# Nanobody variants against a MobA-like NTP transferase domain

The target is a MobA-like NTP transferase domain-containing protein from the Patescibacteria group: MNLASFPRIGVVILAAGKGTRMQSAIPKVMHELGGKPLIDHLVSHVEAAHVCEKPVVVVAADSNAVQEYLGERVVYVVQEHQRGTGDAVRVTESALRGAADHVVVLYGDMPFLSAESIRKLTDTHTQERNTLTFMTATTPDFDDWRSVFYAFGRVVRGASQNVKRVVELKDATETEKTIREVCTCYFCFDAEWLWSHLRLLSNSNAQGEYYLVDLVQMAIDEGERVGTVDVPLQEAVGINSKQDFDAVFHSLEVHYED

The starting binder is a nanobody: QVQLVESGGGLVQPGGSLRLSCAASGFIFKVFIMNWVRQPPGKGLEWVSGILWDNKSATYADSVEGRFTIIRDNDKKMVYLQMTSLKTEDTAVYYCARELLYERGGEFESEWVEGQGTQVTVSS

Co-folded model of the target and the binder:
């Protein structure tokens, strides 16, 4: 680490997404786990990581529930139209470009991510001088509560353990579907690379959306340094519906207590 | 090859009962959310019920709650819909559907595959 490169870290939390199976008028991230909104769990872990002064939270234009709850703990940026995770990060450019050397992107509906893992992500990104670093988790199987990981992208590595591609389940070969190392889609980016490449994302997909994860293959194809950090499997769990919440929460409690 | 084969449809009087079955093959059954959807005459698809991998965490559309029960058996790769107190409004083609809810960069997306369907007609 050289003296001129104590990197300034910007943390972006995506909180504008709608829970398609939540069937609720409140934002997905405002649903409670253990008496606190999902977003509060994550913001608290970001605060405990001490990697930035205040995270930037990307919120939807049609609700102020997140702002009313979090108050001055965070900086807010509004995503006017939900056009995908890449678009959600793009709207933070005016707040972070020139102010951050590295950009961390986290998701407000994934409350279990620890402060330790956030620090590991940023430290690894800096020490390895990566253009992009992402978190991975390895499941022992796809049984019971771990079945939620079957749908995650698979990390395909070469002989030297370098990431060769992240393969979405729908594009995976039968052999690739057996890969148990999955992409959690928590990222740390070199900031200038991020801003220049967000505009290269395509929305030519079934949803017509700009997906942040597509930057991984772009970086690999360009020969950029792409790193990974392994995180505990439980930290990779996202909450998408009340039904999923109840089933997963019960399974995790039993697992942790035993 | 993915296959979902529904059966058990038929003609039944209002207030009657019927049990639909869905046999699944060609995919790892236990990792999918299993659903019933229906298409009433002249209308689009509407969701009826879904059940998670655990064979017990189930949800229902308001119009059928309390009357229909979804049942899932991961070992046999079967999904059932036990329908009671049937109404003429329940007349539809019923489809078994698998749903994969996958994450793409912090967004969740649903991919649906339906079977061929089975006709339920509730008529006096």
């Amino acid at each position: 680490m050289n003296l001129a490169s104590f990197p300034r870290i910007g943390v972006v939390i995506l909180a504008a997404g709608k829970g398609t199976r939540m069937q609720s008028a409140i934002p997905k991230v405002m649903h409670e786990l253990g008496g606190k909104p999902l977003i509060d769990h994550l913001v608290s872990h970001v605060e405990a990581a001490h990697v930035c002064e205040k995270p930037v939270v990307v919120v939807a234009a049609d609700s102020n529930a997140v702002q009313e709850y979090l108050g001055e703990r965070v900086v807010y940026v509004v995503q006017e139209h939900q056009r995908g995770t890449g678009d959600a990060v793009r709207v933070t450019e005016s707040a972070l470009r020139g102010a951050a050397d590295h950009v961390v992107v986290l998701y407000g509906d994934m409350p279990f991510l620890s402060a330790e893992s956030i620090r590991k992500l940023t430290d690894t990104h800096t020490q390895e001088r990566n253009t992009l670093t992402f978190m991975t988790a390895t499941t022992p199987d796809f049984d019971d509560w771990r079945s939620v990981f079957y749908a995650f992208g698979r990390v395909v590595r070469g002989a030297s353990q370098n990431v060769k591609r992240v393969v979405e389940l729908k594009d995976a070969t039968e052999t690739e579907k057996t890969i148990r190392e999955v992409c959690t889609c928590y990222f740390c980016f070199d900031a200038e690379w991020l801003w220049s490449h967000l505009r290269l994302l395509s929305n030519s997909n079934a949803q017509g959306e700009y997906y942040l994860v597509d930057l991984v293959q772009m970086a690999i194809d360009e020969g950029e340094r792409v790193g990974t950090v392994d995180v505990p499997l439980q930290e990779a769990v996202g909450i998408n519906s009340k039904q999923d919440f109840d089933a997963v929460f019960h399974s995790l409690e039993v697992h942790y207590e035993d | 090859q993915v296959q979902l084969v529904e059966s058990g449809g038929g003609l039944v009087q209002p207030g009657g009962s019927l049990r639909l079955s869905c046999a699944a093959s060609g995919f790892i059954f236990k990792v999918f959310i299993m659903n019933w959807v229906r298409q009433p005459p002249g209308k689009g698809l509407e969701w009826v019920s879904g059940i998670l991998w655990d064979n017990k965490s189930a949800t229902y559309a308001d119009s059928v709650e309390g009357r229909f029960t979804i049942i899932r058996d991961n070992d046999k790769k079967m999904v059932y819909l036990q329908m009671t107190s049937l109404k003429t409004e329940d007349t539809a083609v019923y489809y078994c559907a698998r749903e994969l809810l996958y994450e793409r960069g912090g967004e969740f997306e649903s991919e649906w595959v339906e079977g061929q369907g089975t006709q339920v007609t509730v008529s006096s």

The site includes a glycine-rich target loop (A15 to G19), the neighbouring Y107 to M110 stretch, and partly helical segments around target S147, L169 and Q243. The nanobody meets it with all three binding loops, CDR1, CDR2 and CDR3. Residues are numbered sequentially along each chain, without an antibody numbering scheme.

All structures and outcomes here are computed, so they are plausible estimates rather than measurements.

## 1. W53→P

What happens when proline replaces this CDR2 tryptophan?

Prediction: W53→P comes out behind the starting design. The tryptophan lies against target D144, W145, S147 and A247, whereas with proline the model cannot place the binder reliably. Proline restricts the backbone and lacks an amide hydrogen, so it may distort the loop. The starting design remains the incumbent, the best design so far.

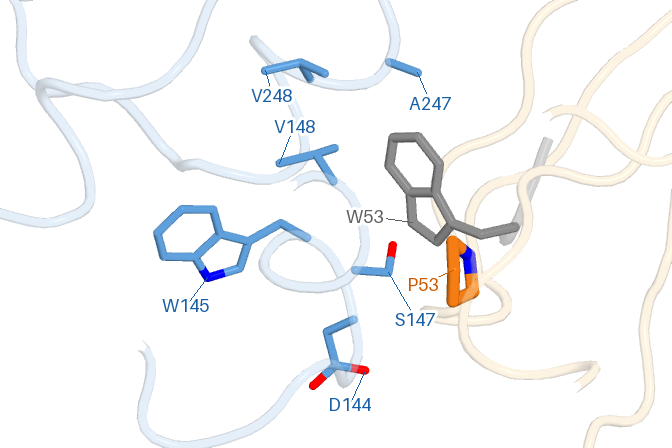
Binder W53→P, with the old side chain in gray, the new one in orange, and target residues including D144, W145, S147 and A247 in blue. Throughout, dashed lines are the polar contacts of just the one model drawn; the text goes by what most predictions agree on, which may be fewer bonds.

## 2. L52→T

How does a smaller, polar side chain fare next door?

Prediction: L52→T is about level with the incumbent. Threonine rests against target Q243 as leucine does. Elsewhere, hydrogen bonds to target Q243 and Y211 and a salt bridge to target D214 disappear at no evident cost. The mutation is not kept.

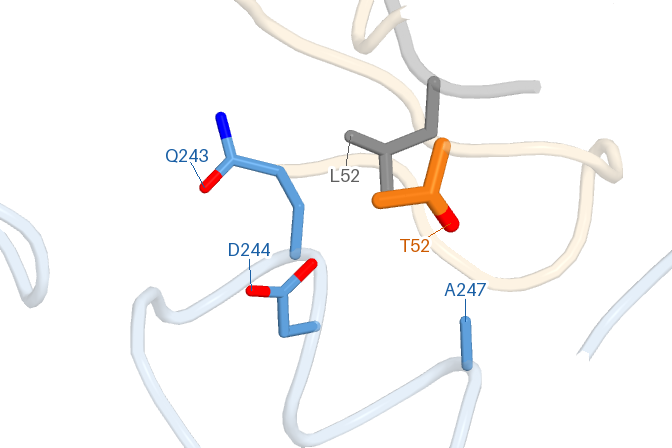
Binder L52→T beside target Q243, D244 and A247.

## 3. V31→A

What follows from trimming a CDR1 valine to alanine?

Prediction: V31→A underperforms in silico and is dropped. Valine sits against target S147 and Y150, and the alanine variant has no dependable docking arrangement. A lone methyl group may be too short to support the loop against the tyrosine ring.

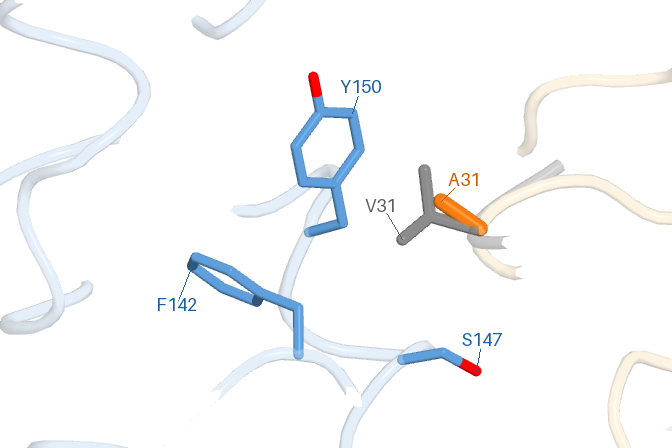
Binder V31→A with target F142, S147 and Y150.

## 4. G50→A

Does adding a methyl group at the base of CDR2 matter?

Prediction: The predicted effect of G50→A is neutral. Glycine only grazes target Q243, and alanine makes no consistent contact with the target. The backbone of binder G105 loses its hydrogen bond to target T85, apparently without penalty. The incumbent stays.

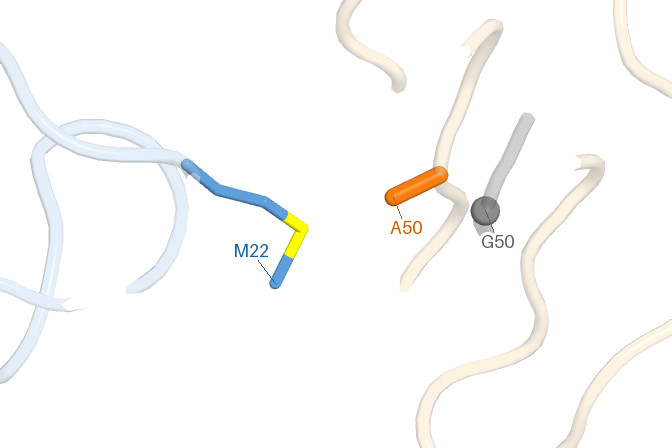
Binder G50→A shown with target M22.

## 5. W53→S

How does serine compare with the tryptophan at position 53?

Prediction: W53→S performs about as well as the incumbent in silico. The ring's packing gives way to hydrogen bonds with target S147 and the backbone of target D144. Contacts with target Q243 rearrange, and binder S57 and W112 settle against target A247 and R21, respectively.

These gains may offset the missing ring, which suggests that proline's problem goes beyond lost bulk. Tryptophan is retained.

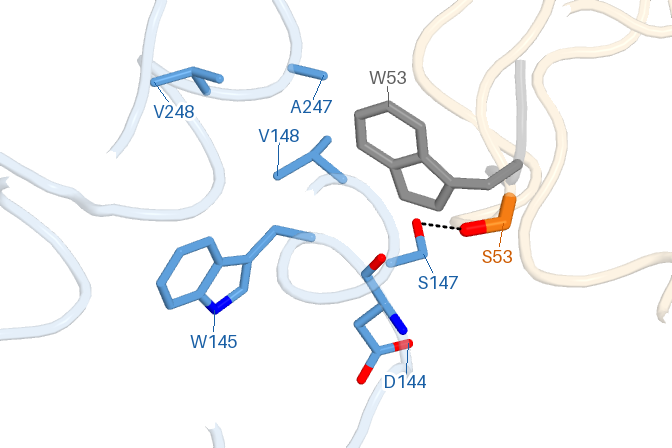
Binder W53→S among target D144, W145, S147 and A247.

## 6. G106→L

What does a leucine do in place of this CDR3 glycine?

Prediction: G106→L comes out ahead. Glycine only skims target T85, Y107 and C185, while leucine nestles against target L14, Q82, G84 and T85, probably filling empty space with nonpolar surface. Binder E107 also gains contact with target G17 and a hydrogen bond to the backbone of target K18.

Meanwhile, binder G105 loses its hydrogen bond to target T85, and binder E103 leaves target F152 to lie near the like-charged target D109. This variant becomes the incumbent.

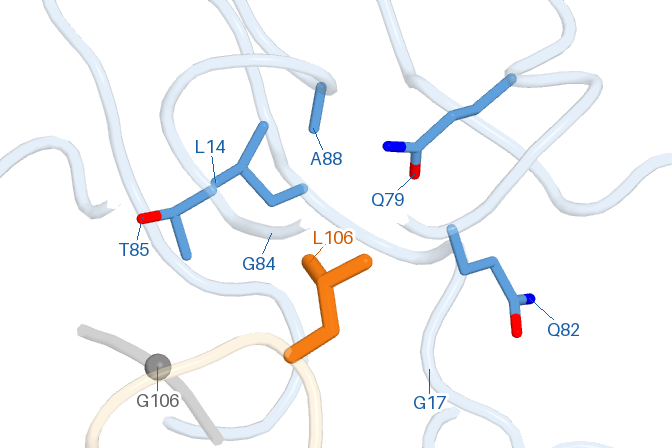
Binder G106→L, with the old binder laid onto the new pose, near target L14, Q82, G84 and T85.

## 7. T59→S

What is the effect of removing this threonine's methyl group?

Prediction: T59→S leaves the binder about as likely to bind, by the model. Threonine leans on target Q243 and serine hardly reaches it, so that contact seems to contribute little. Threonine stays.

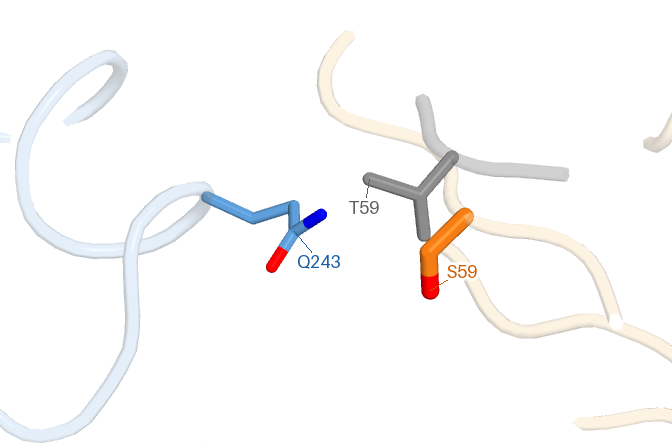
Binder T59→S next to target Q243.

## 8. S57→F

How does an aromatic ring fare in place of a CDR2 serine?

Prediction: S57→F outperforms the incumbent in silico. In the incumbent, serine only brushes target Q243 and A247, whereas phenylalanine presses against A247. Alanine's small side chain plausibly offers a shallow, nonpolar spot on the helix for the ring to cover. The mutation is carried forward alongside G106→L.

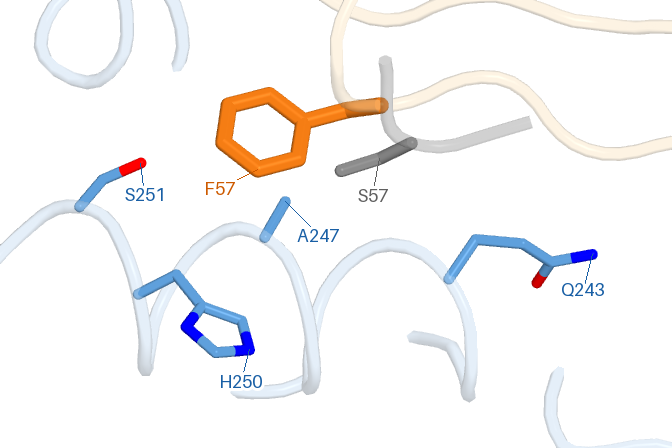
Binder S57→F with target Q243, A247, H250 and S251.

## 9. F108→Y

What if this CDR3 phenylalanine gains a hydroxyl group?

Prediction: The predicted effect of F108→Y is negative. Phenylalanine lies against target I239 and N240, but tyrosine makes only glancing contact with target E209. The binder shifts: its L101 moves from target R21 to V148 and D244, and its Y102 loses target L169. The hydroxyl may not fit where the plain ring sits. Phenylalanine is retained.

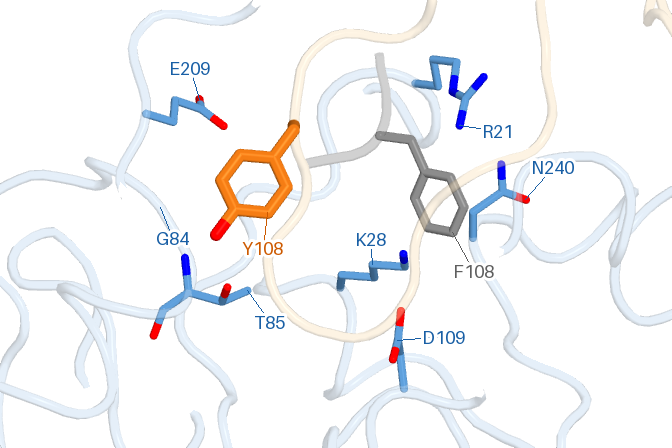
Binder F108→Y with target residues including R21, E209 and N240.

## 10. S110→Y

What changes when tyrosine replaces a serine later in CDR3?

Prediction: With S110→Y, the nanobody is less likely to bind, by the model. Serine hydrogen-bonds to target R21, which tyrosine scarcely touches. Both have a hydroxyl, but tyrosine presumably holds it too far out to make that bond. The incumbent is unchanged.

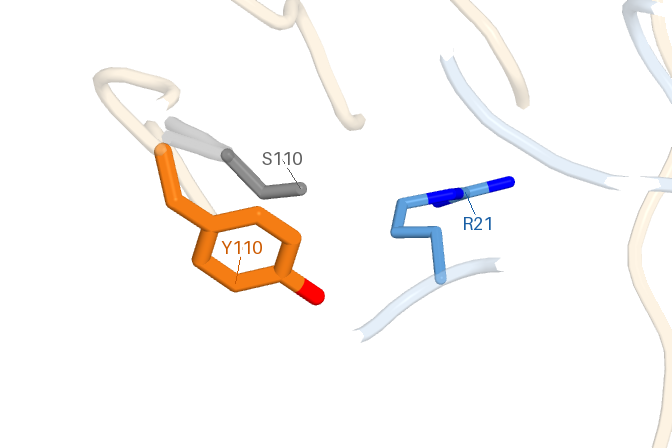
Binder S110→Y beside target R21.

## 11. E103→Y

What comes of exchanging a CDR3 glutamate for tyrosine?

Prediction: E103→Y comes out far ahead. Glutamate puts a negative charge near target D109. Tyrosine instead hydrogen-bonds to D109 and fits against target Y107, D109, M110 and F152. Binder L106 also gains contact with target A15 and G17 and a backbone hydrogen bond to target K28, though some binder contacts with target G19, R21 and T85 go.

Relief of repulsion, ring packing and hydrogen bonding probably combine here. The variant becomes the incumbent.

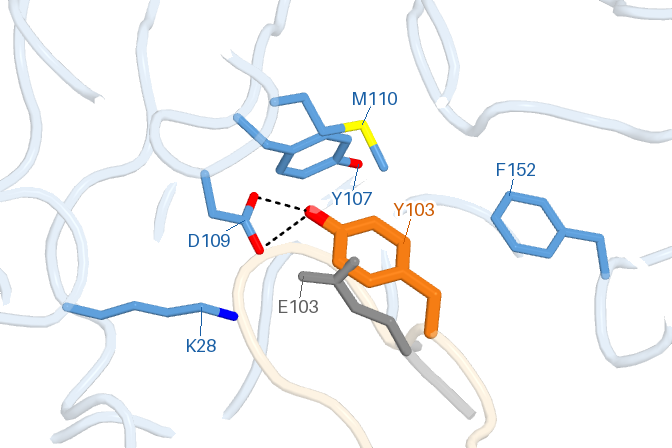
Binder E103→Y among target K28, Y107, D109, M110 and F152.

## 12. Y103→S

How does serine compare at the same position?

Prediction: Y103→S underperforms by a wide margin in silico. Serine loses the tyrosine's packing and hydrogen bond and merely grazes target C185. Binder L106 returns to target Q82, G84 and T85, giving up its bond to target K28. Since serine is also uncharged, removing the charge appears insufficient, and the ring's size and reach likely matter. Tyrosine stays.

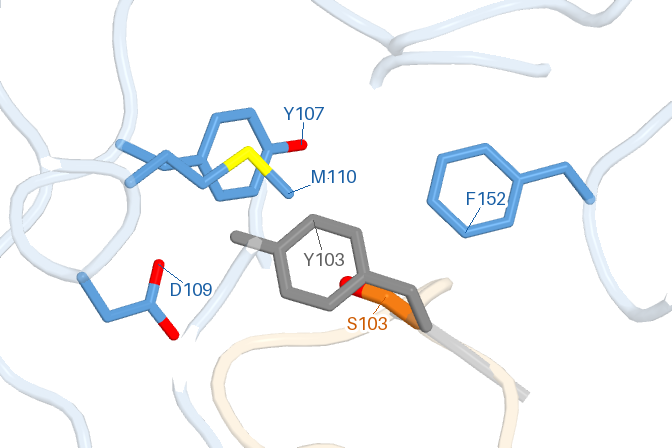
Binder Y103→S with target Y107, D109, M110 and F152.

## 13. T59→D

What does a negative charge do at position 59?

Prediction: T59→D roughly ties with the incumbent and is not adopted. Like serine, aspartate keeps little of threonine's contact with target Q243. Binder L106 picks up contact with target Y107, with no apparent net benefit.

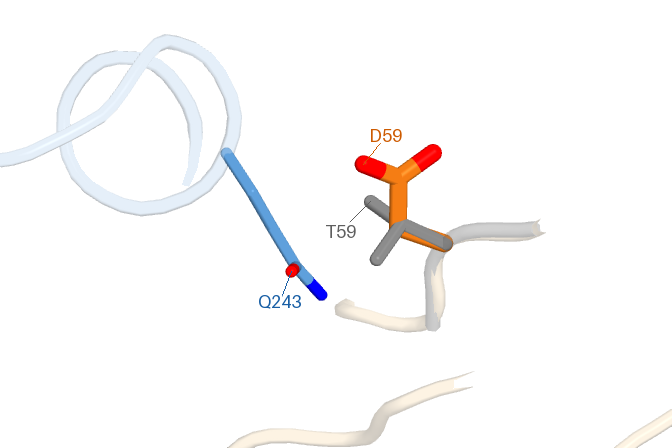
Binder T59→D next to target Q243.

## 14. Y102→W

How does a larger aromatic side chain fare at this CDR3 position?

Prediction: The predicted effect of Y102→W is strongly negative. Tyrosine rests on target A151 and L169, while tryptophan only brushes target A151 and K170. Binder Y103 also loses contact with target F152, and new contacts with target R21 and Y107 do not compensate. The wider ring may fit poorly and unsettle its neighbour. The mutation is dropped.

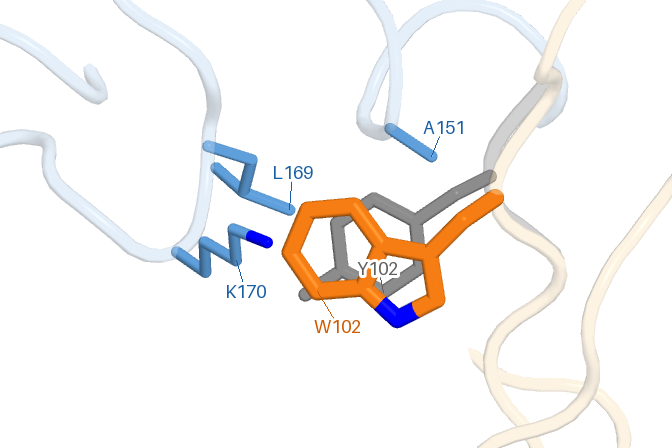
Binder Y102→W beside target A151, L169 and K170.

## The best design and what the target favors

The best design carries S57→F, E103→Y and G106→L: QVQLVESGGGLVQPGGSLRLSCAASGFIFKVFIMNWVRQPPGKGLEWVSGILWDNKFATYADSVEGRFTIIRDNDKKMVYLQMTSLKTEDTAVYYCARELLYYRGLEFESEWVEGQGTQVTVSS

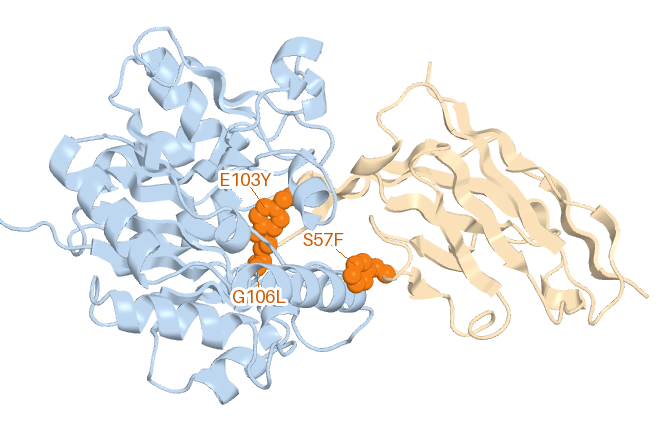
The whole final complex, with the target in pale blue, the binder in pale orange and the side chains that differ from the start as orange spheres.

This design comes out far ahead of the start in the prediction, and its interface is modelled with confidence.

The predictions favor closely fitting aromatic and nonpolar side chains in CDR3. Tyrosine at binder position 103 packs around target D109 and hydrogen-bonds to it, and leucine at 106 fills space by the target's glycine-rich loop. Binder Y102 suits target A151 and L169, binder F108 suits the surface at target N240, and the small binder S110 is preferred over tyrosine near target R21. Salt bridges from binder K30, E99 and R104 to target D143, R21 and E168, respectively, persist, though no variant mutates those residues.

Outside CDR3, the model favors binder V31 against target Y150 and binder F57 over target A247. Binder positions 50, 52 and 59 tolerate the substitutions tried, and 53 accepts either tryptophan or serine.

In the binder, the predictions argue against proline at 53, alanine at 31, and an acidic or small residue at 103. Added bulk is favored at 57 and 106, where the earlier residues hardly reach the target, and disfavored at 102, 108 and 110, where it disrupts an existing contact.